# Side-chain swaps in a nanobody designed against YjaB

A histidine, flanked by an isoleucine and a lysine in one loop, marks this site on the putative N-acetyltransferase YjaB. Charged residues on nearby helices and strands make up much of the remainder.

Target sequence: MNKGDIRRAQVADAPAMARIVSDWEAATDWMPSIYGPEEIADMIREAMPEREMWVAGNPIEGYLSFDPKVNRVGGLYCRKTGAGLGKALMEKAKEGRDFIWLHTHEANEAAQRFYKREGFEEVSRHDGDIHKGLREVRMEWRR

Starting nanobody: QVQLQESGGGLVQPGGSLRLSCAASGTPVKLYPMGWYRQAPGKERELVASILGNGKTNYAESVEGRFTISRDNVKNTLYLQMNSLKPEDTAMYYCRDGYHDSWGQGTQVTVSS

The predicted pose of the binder on its target:
């Protein structure tokens, strides 16, 4: 695990962060894309003052968005699986905390397996995430 | 602290209309994705309609063309206009702030002849 490659995101990183999201959505057959990459970059920039956003790699290969006001992981995206980037980014959300939570889609089995390995437990499901109407799982982590 | 309070439910005949309201505090309804969900007896809670910060809306296929989600940013209130109601629309209806994962306590809608 290479913690030296993890740093706080800056405004200039938003296009690269957004490209990771839009590429993942384009490659994911059950995920309809509502927003283009420029729109996603705008959302990232608008959220940045209120979030802890961390990027991994040079060039950027992954990012995590965390909201410390509500202890929510808002997003975690990595271009490569199995390289330890997801774990390293998740450690930034866990540092100094005893509780964090997130939503993930029911169809996203790979993410659910990753979160379970990271110590998250599923606490509920419901039909319809608020953006796309897909089935959604709430998962929680407690130290 | 986000607080959401639904109102406007009731008993209505098939073909009738109702307007649900969700008064919000601790969250500006224009900034975060907001939605209406419903739960019929014996079923899981499902999304009915949502409105995102940029104004884009989403509707369940079963209600599209009959239901309209809207918001009043001055009153900080989310609305669901429900027209052409059917017995299948009978459920407890919940307002949700999708970002904070906050829910109201619900308002019952019953469509019965």
């Amino acid at each position: 695990m290479n913690k030296g490659d993890i740093r706080r995101a800056q405004v200039a990183d938003a296009p690269a962060m957004a490209r990771i999201v839009s590429d993942w959505e384009a490659a994911t057959d059950w995920m309809p894309s509502i927003y283009g990459p420029e729109e996603i970059a705008d959302m990232i920039r608008e959220a940045m003052p209120e979030r802890e956003m961390w990027v991994a790699g040079n060039p950027i290969e992954g990012y995590l968005s965390f909201d410390p006001k509500v202890n929510r992981v808002g997003g975690l995206y990595c271009r490569k699986t199995g390289a330890g980037l997801g774990k390293a980014l998740m450690e930034k959300a866990k540092e100094g905390r005893d509780f964090i939570w997130l939503h993930t889609h029911e169809a996203n089995e790979a993410a659910q397996r990753f979160y379970k390995r990271e110590g998250f437990e599923e606490v509920s499901r419901h039909d319809g995430d608020i953006h796309k109407g897909l089935r959604e799982v709430r998962m929680e982590w407690r130290r | 602290q986000v607080q959401l309070q639904e109102s406007g439910g009731g008993l209505v005949q098939p073909g009738g209309s109702l307007r649900l309201s969700c008064a919000a505090s601790g969250t500006p309804v224009k900034l975060y994705p907001m939605g209406w969900y419903r739960q019929a007896p014996g079923k899981e809670r499902e999304l009915v309609a949502s409105i995102l910060g940029n104004g884009k809306t989403n509707y369940a296929e079963s209600v599209e063309g009959r239901f309209t989600i809207s918001r009043d940013n001055v009153k900080n209130t989310l609305y669901l206009q429900m027209n052409s109601l059917k017995p299948e629309d009978t459920a407890m209806y919940y307002c949700r702030d999708g970002y904070h994962d906050s829910w109201g306590q619900g308002t019952q809608v019953t469509v019965s002849s």

All structures and binding outcomes here come from computation, not experiment. Residues are numbered sequentially along each chain, not by an antibody scheme. Every swap is in the nanobody, and each variant is built on the running best, initially the starting design.

## 1. S50M

S50, in CDR2, packs against target I130 and hydrogen-bonds to its backbone. In simulations of the complex, the S50M variant binds about as favorably as the running best. The model cannot place it reliably, so contacts do not explain the tie. Serine stays.

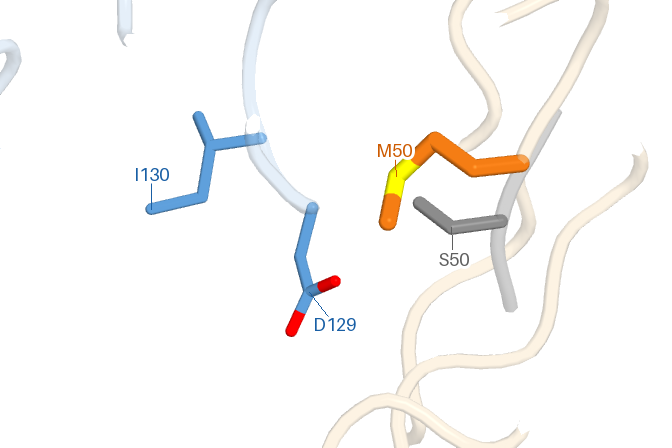
S50M beside target D129 and I130, with the old side chain gray, the new one orange and target residues blue. Here and below, any dashes link polar atoms that lie close in one sampled model; some don't hold up in repeat predictions, and the text doesn't count them.

## 2. L52I and Y99I

L52, in CDR2, rests on target Y35 and H131. Y99, in CDR3, hydrogen-bonds to target R51 and D67 and lies against D67 and R72. The predicted effect of L52I with Y99I on affinity is detrimental. No dependable pose emerges. Losing the tyrosine's ring and hydroxyl may matter, but the swaps cannot be separated, and both are dropped.

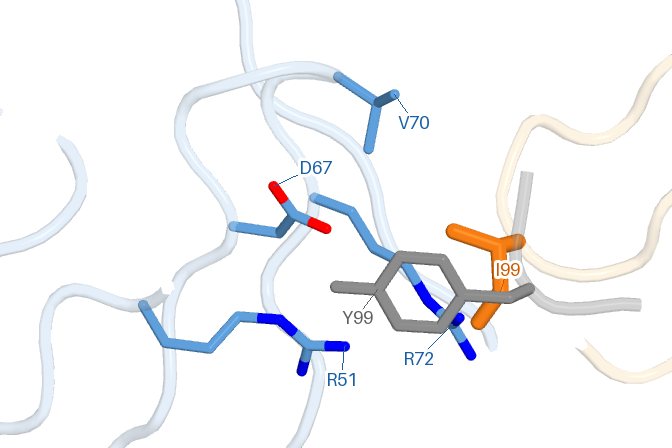
Y99I with target R51, D67, V70 and R72.

## 3. L31N and Y32R

In CDR1, L31 has no lasting target contact and Y32 only grazes target R51. Versus the running best, L31N with Y32R is predicted to bind far better.

R32 forms a salt bridge with target E50, while N31 brushes E46. Nanobody V2 and G26 gain contacts with target K69, and Y99 trades its D67 contacts for ones with A47 and E50. A positive charge facing this acidic helix plausibly helps, although neither swap is tested alone. Both are carried forward.

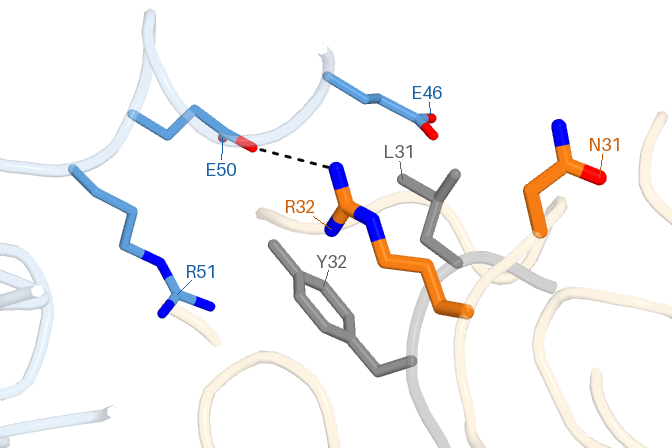
Y32R and L31N with target E46, E50 and R51.

## 4. P33L

P33, in CDR1, packs against target I130. P33L is predicted to weaken binding sharply. Leucine makes only glancing contact with target D129 and I130, and nanobody S50 loses its hold on I130. The compact, rigid proline probably seats the target loop in a way that a longer side chain disturbs, and it is retained.

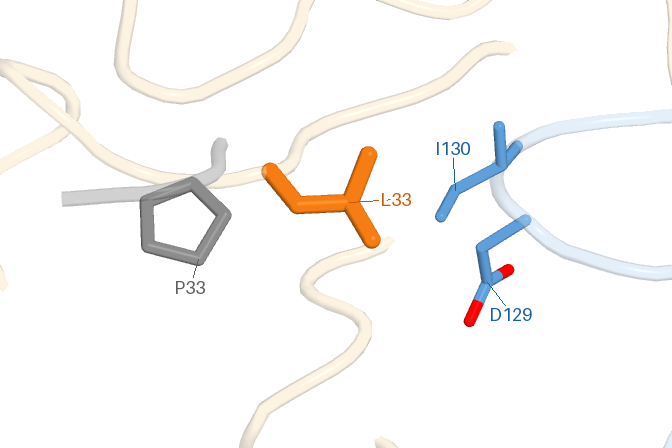
P33L with target D129 and I130.

## 5. Y99K

Y99 now lies against target A47 and R51 and hydrogen-bonds to E50, while its backbone bonds to R51 and R72. In simulations, the Y99K variant binds far less favorably than the running best.

Lysine keeps the backbone bonds and forms a salt bridge with target E50, but the ring's packing is gone. Nanobody R32 loses its own bridge to E50, and V2 and G26 release target K69. The two positive side chains may compete for one glutamate. The swap is discarded.

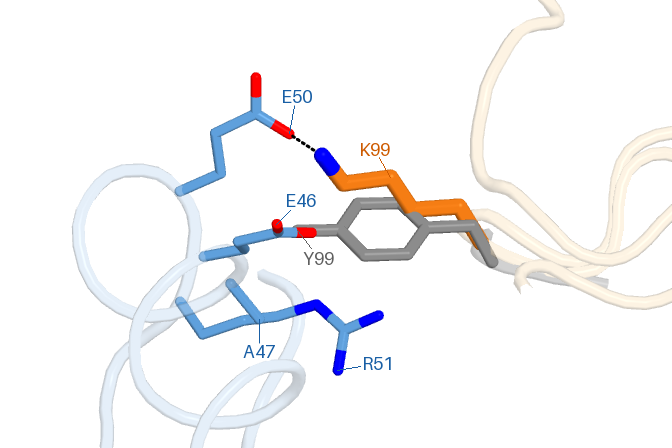
Y99K with target E46, A47, E50 and R51.

## 6. G26D and Y99F

G26, in CDR1, hydrogen-bonds through its backbone to target K69, and Y99 still lies on the helix bearing target A47, E50 and R51. The expected effect of G26D with Y99F on affinity is beneficial.

F99 packs on all three helix residues and keeps its backbone bonds, suggesting that the hydroxyl is dispensable. D26 preserves the bond to K69 and may complement its charge, though no salt bridge appears. Some contacts with the target's histidine loop are gained and others lost. Both swaps are kept, with their separate contributions unknown.

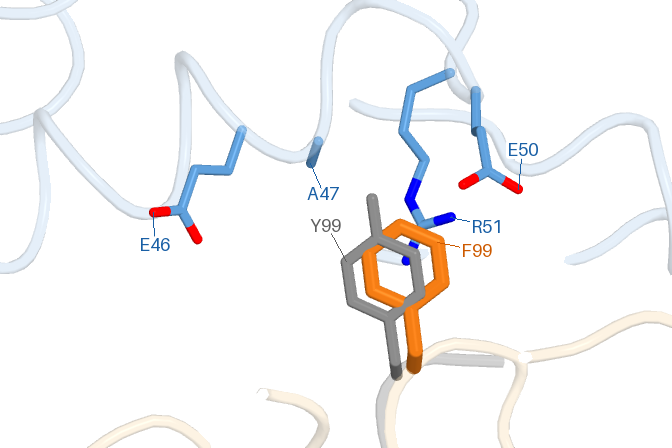
Y99F with target E46, A47, E50 and R51.

## 7. P33N and S50F

P33 now touches target H131, and S50 bonds to the backbone of I130. Versus the running best, P33N with S50F is predicted to bind worse. N33 scarcely reaches target Y35, and F50, which has no hydroxyl to offer, finds no stable partner. Either lost contact with the loop could be responsible, and neither swap is adopted.

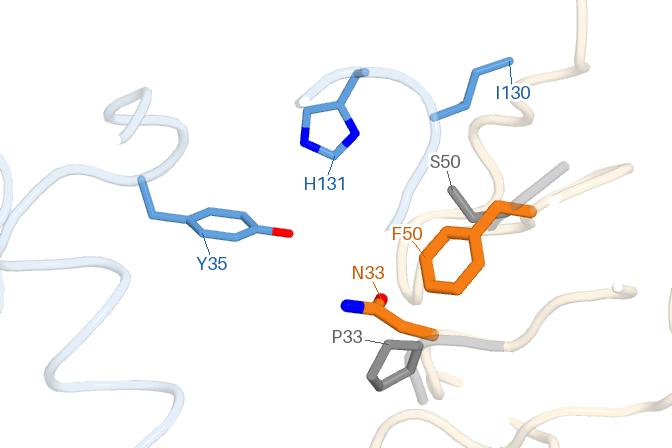
P33N and S50F with target Y35, I130 and H131.

## 8. P33Y

The proline resting on target H131 is replaced on its own. P33Y greatly weakens predicted binding. Tyrosine packs on target D129 and I130 and bonds to the I130 backbone, but nanobody Y37 and L47 slip from target G128 toward D127. The bulky ring seems to make its contacts at the cost of shifting the loop, so proline remains.

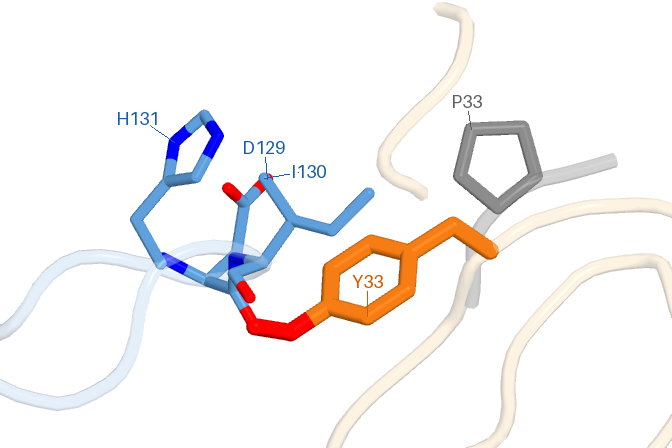
P33Y with target D129, I130 and H131.

## 9. L52W

At this stage L52 only skims target I34, Y35, I130 and H131. In simulations, the L52W variant binds far more favorably than the running best.

Tryptophan packs against target I34, Y35, H131 and K132 and hydrogen-bonds to the H131 backbone. In the framework, Y37 gains a bond to the backbone of target D129, and R45 a salt bridge with D127. The broad indole probably fills space between two target loops that leucine leaves open, and its ring NH supplies a donor. W52 is carried forward.

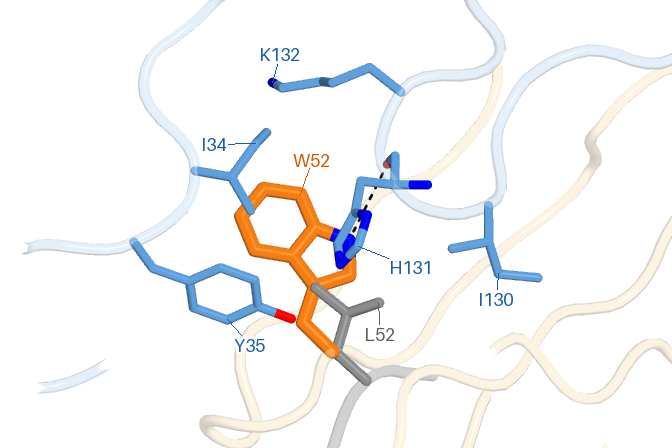
L52W with target I34, Y35, I130, H131 and K132.

## 10. W52S and N58E

W52 spans the two target loops, and N58, also in CDR2, bonds to the backbone of target H131. The predicted effect of W52S with N58E on affinity is strongly detrimental.

S52 hardly touches H131, E58 packs on target I130 without the former bond, and nanobody P33 loses contact with both. Removing the indole is a likely cause, but glutamate also cannot donate a side-chain hydrogen bond as asparagine can. Both swaps are dropped.

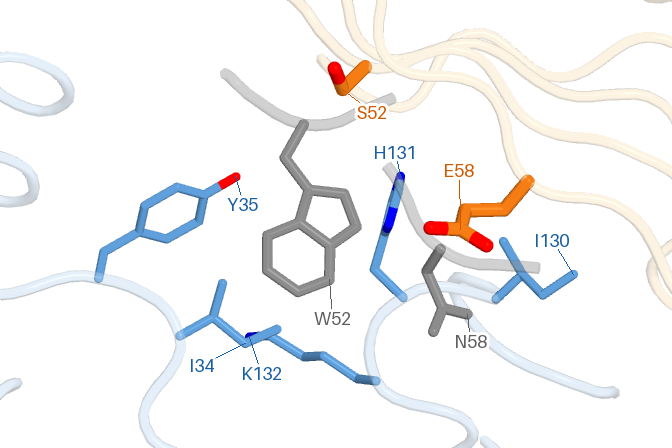
W52S and N58E with target I34, Y35, I130, H131 and K132.

## 11. W52S and D101A

The same W52 swap is paired with one in CDR3, where nanobody D101 packs on target R72 and W101 and bonds to target H103, close to the like charge of E136. Versus the running best, W52S with D101A is predicted to bind far worse. The pose is uncertain. Any relief of charge repulsion is presumably outweighed by lost contacts, and neither swap is kept.

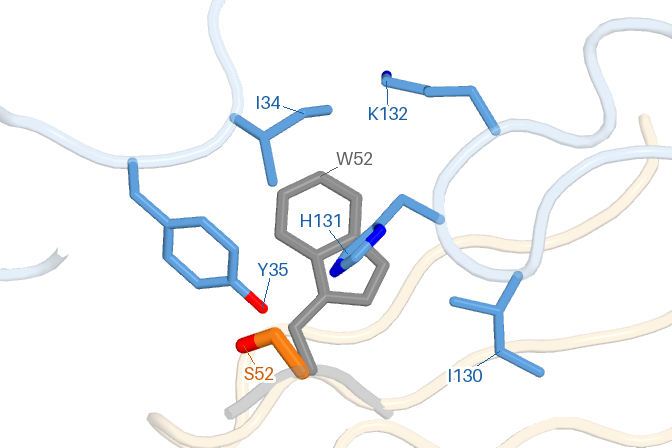
W52S laid onto the earlier design's pose, with target I34, Y35, I130, H131 and K132.

## 12. R96G

R96, in CDR3, forms a salt bridge with target E136, bonds to target H103 and the G128 backbone, and packs on I130. R96G is predicted to weaken binding severely. No reliable pose results, but glycine can replace none of these side-chain contacts, which appear to link the target's strands to its loop. Arginine stays.

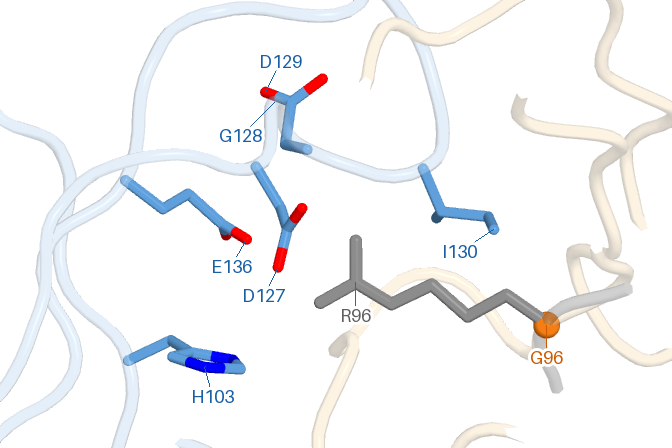
R96G laid onto the earlier design's pose, with target H103, D127, G128, D129, I130 and E136.

## 13. F99L

F99 lies against target A47, E50 and R51. In simulations, the F99L variant binds much less favorably than the running best. Leucine retains the backbone bonds but not the packing, and nanobody D26 and P33 lose contact with target K69 and I130, respectively. Hydrophobicity alone seems insufficient where a flat ring can cover the helix. Phenylalanine is retained.

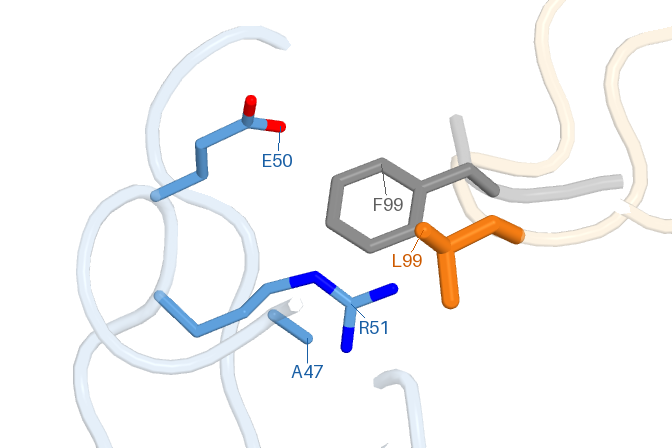
F99L with target A47, E50 and R51.

## 14. S50E

S50 now bonds to the backbones of both target I130 and H131. The expected effect of S50E on affinity is strongly detrimental. The model settles on no clear pose. A carboxylate may be poorly tolerated against the loop's backbone and near target D129, and the swap is discarded.

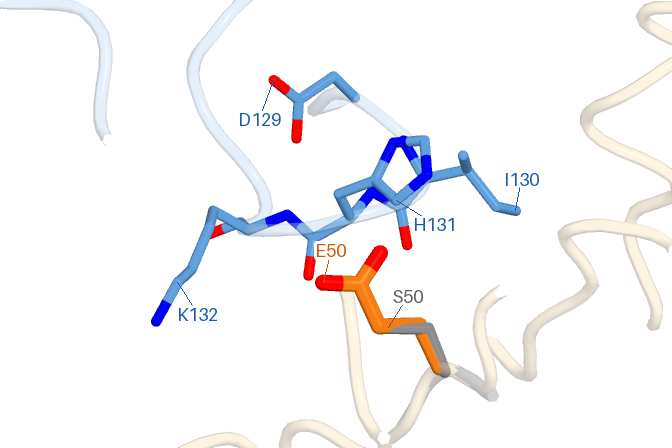
S50E laid onto the earlier design's pose, with target D129, I130, H131 and K132.

## 15. D26E and H100Q

D26 bonds through its backbone to target K69. H100, in CDR3, bonds to target D67 and packs on K69 and V70. Versus the running best, D26E with H100Q is predicted to bind much worse. Loss of the histidine ring could contribute, but without a trustworthy pose or separate variants the cause is unresolved. Both swaps are dropped.

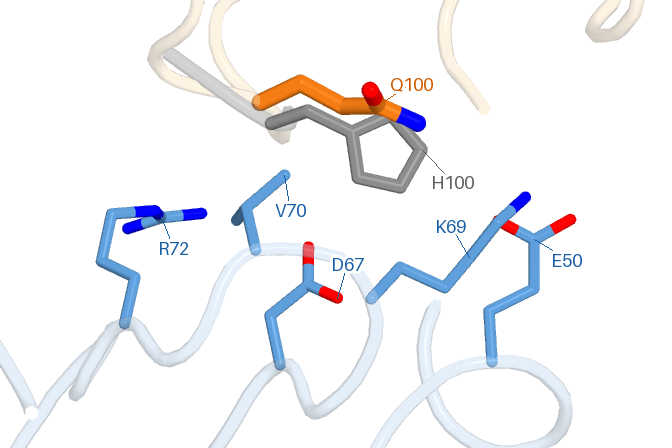
H100Q with target E50, D67, K69, V70 and R72.

## 16. G35Q and G53N

Nanobody G35, in CDR1, lightly touches target I130, and G53, in CDR2, bonds through its backbone to target Y35. Together, G35Q and G53N greatly weaken predicted binding. This variant also lacks a credible pose. Either added side chain might crowd the interface, and both glycines stay.

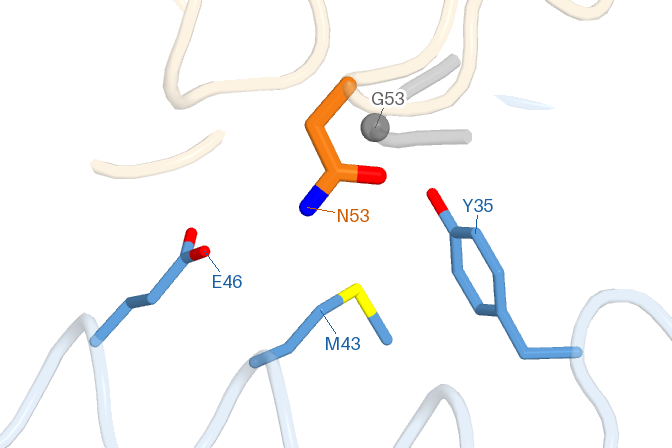
G53N laid onto the earlier design's pose, with target Y35, M43 and E46.

## What the predictions favor

The best design overall is variant 9, carrying G26D, L31N, Y32R, L52W and Y99F. Its interface is modelled with confidence, and it is predicted to bind far better than the start.

Final nanobody: QVQLQESGGGLVQPGGSLRLSCAASDTPVKNRPMGWYRQAPGKERELVASIWGNGKTNYAESVEGRFTISRDNVKNTLYLQMNSLKPEDTAMYYCRDGFHDSWGQGTQVTVSS

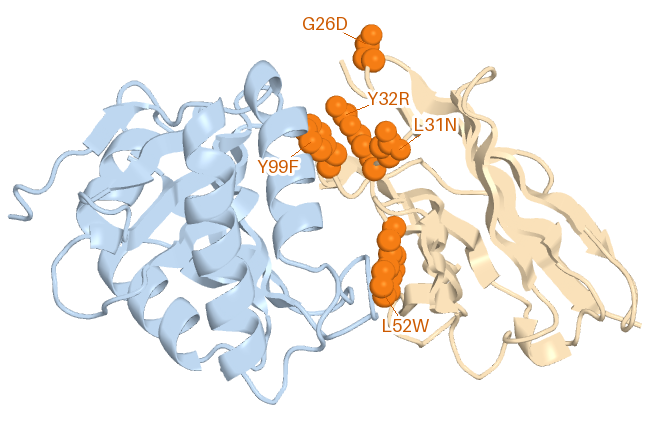
The final complex, with the target pale blue, the nanobody pale orange and side chains that differ from the start as orange spheres.

The predictions favor a binder that holds the target loop from D127 to G133, largely through its backbone. Tryptophan at nanobody position 52 joins that loop to target I34 and Y35. Proline at 33 packs on the loop, Y37, S50 and N58 supply hydrogen bonds, and arginine at 96 ties it to target H103 and E136.

On the target helix from E46 to R51, the predictions favor an aromatic ring at nanobody position 99 and, less certainly because it arrives with another swap, arginine at 32 facing E50. Nearby, nanobody D26 and H100 engage target K69.

The swaps to avoid are larger residues at 33, glutamate at 50, glycine at 96, and lysine or leucine at 99. Paired swaps also argue, more tentatively, against shrinking W52 or adding side chains at nanobody G35 and G53.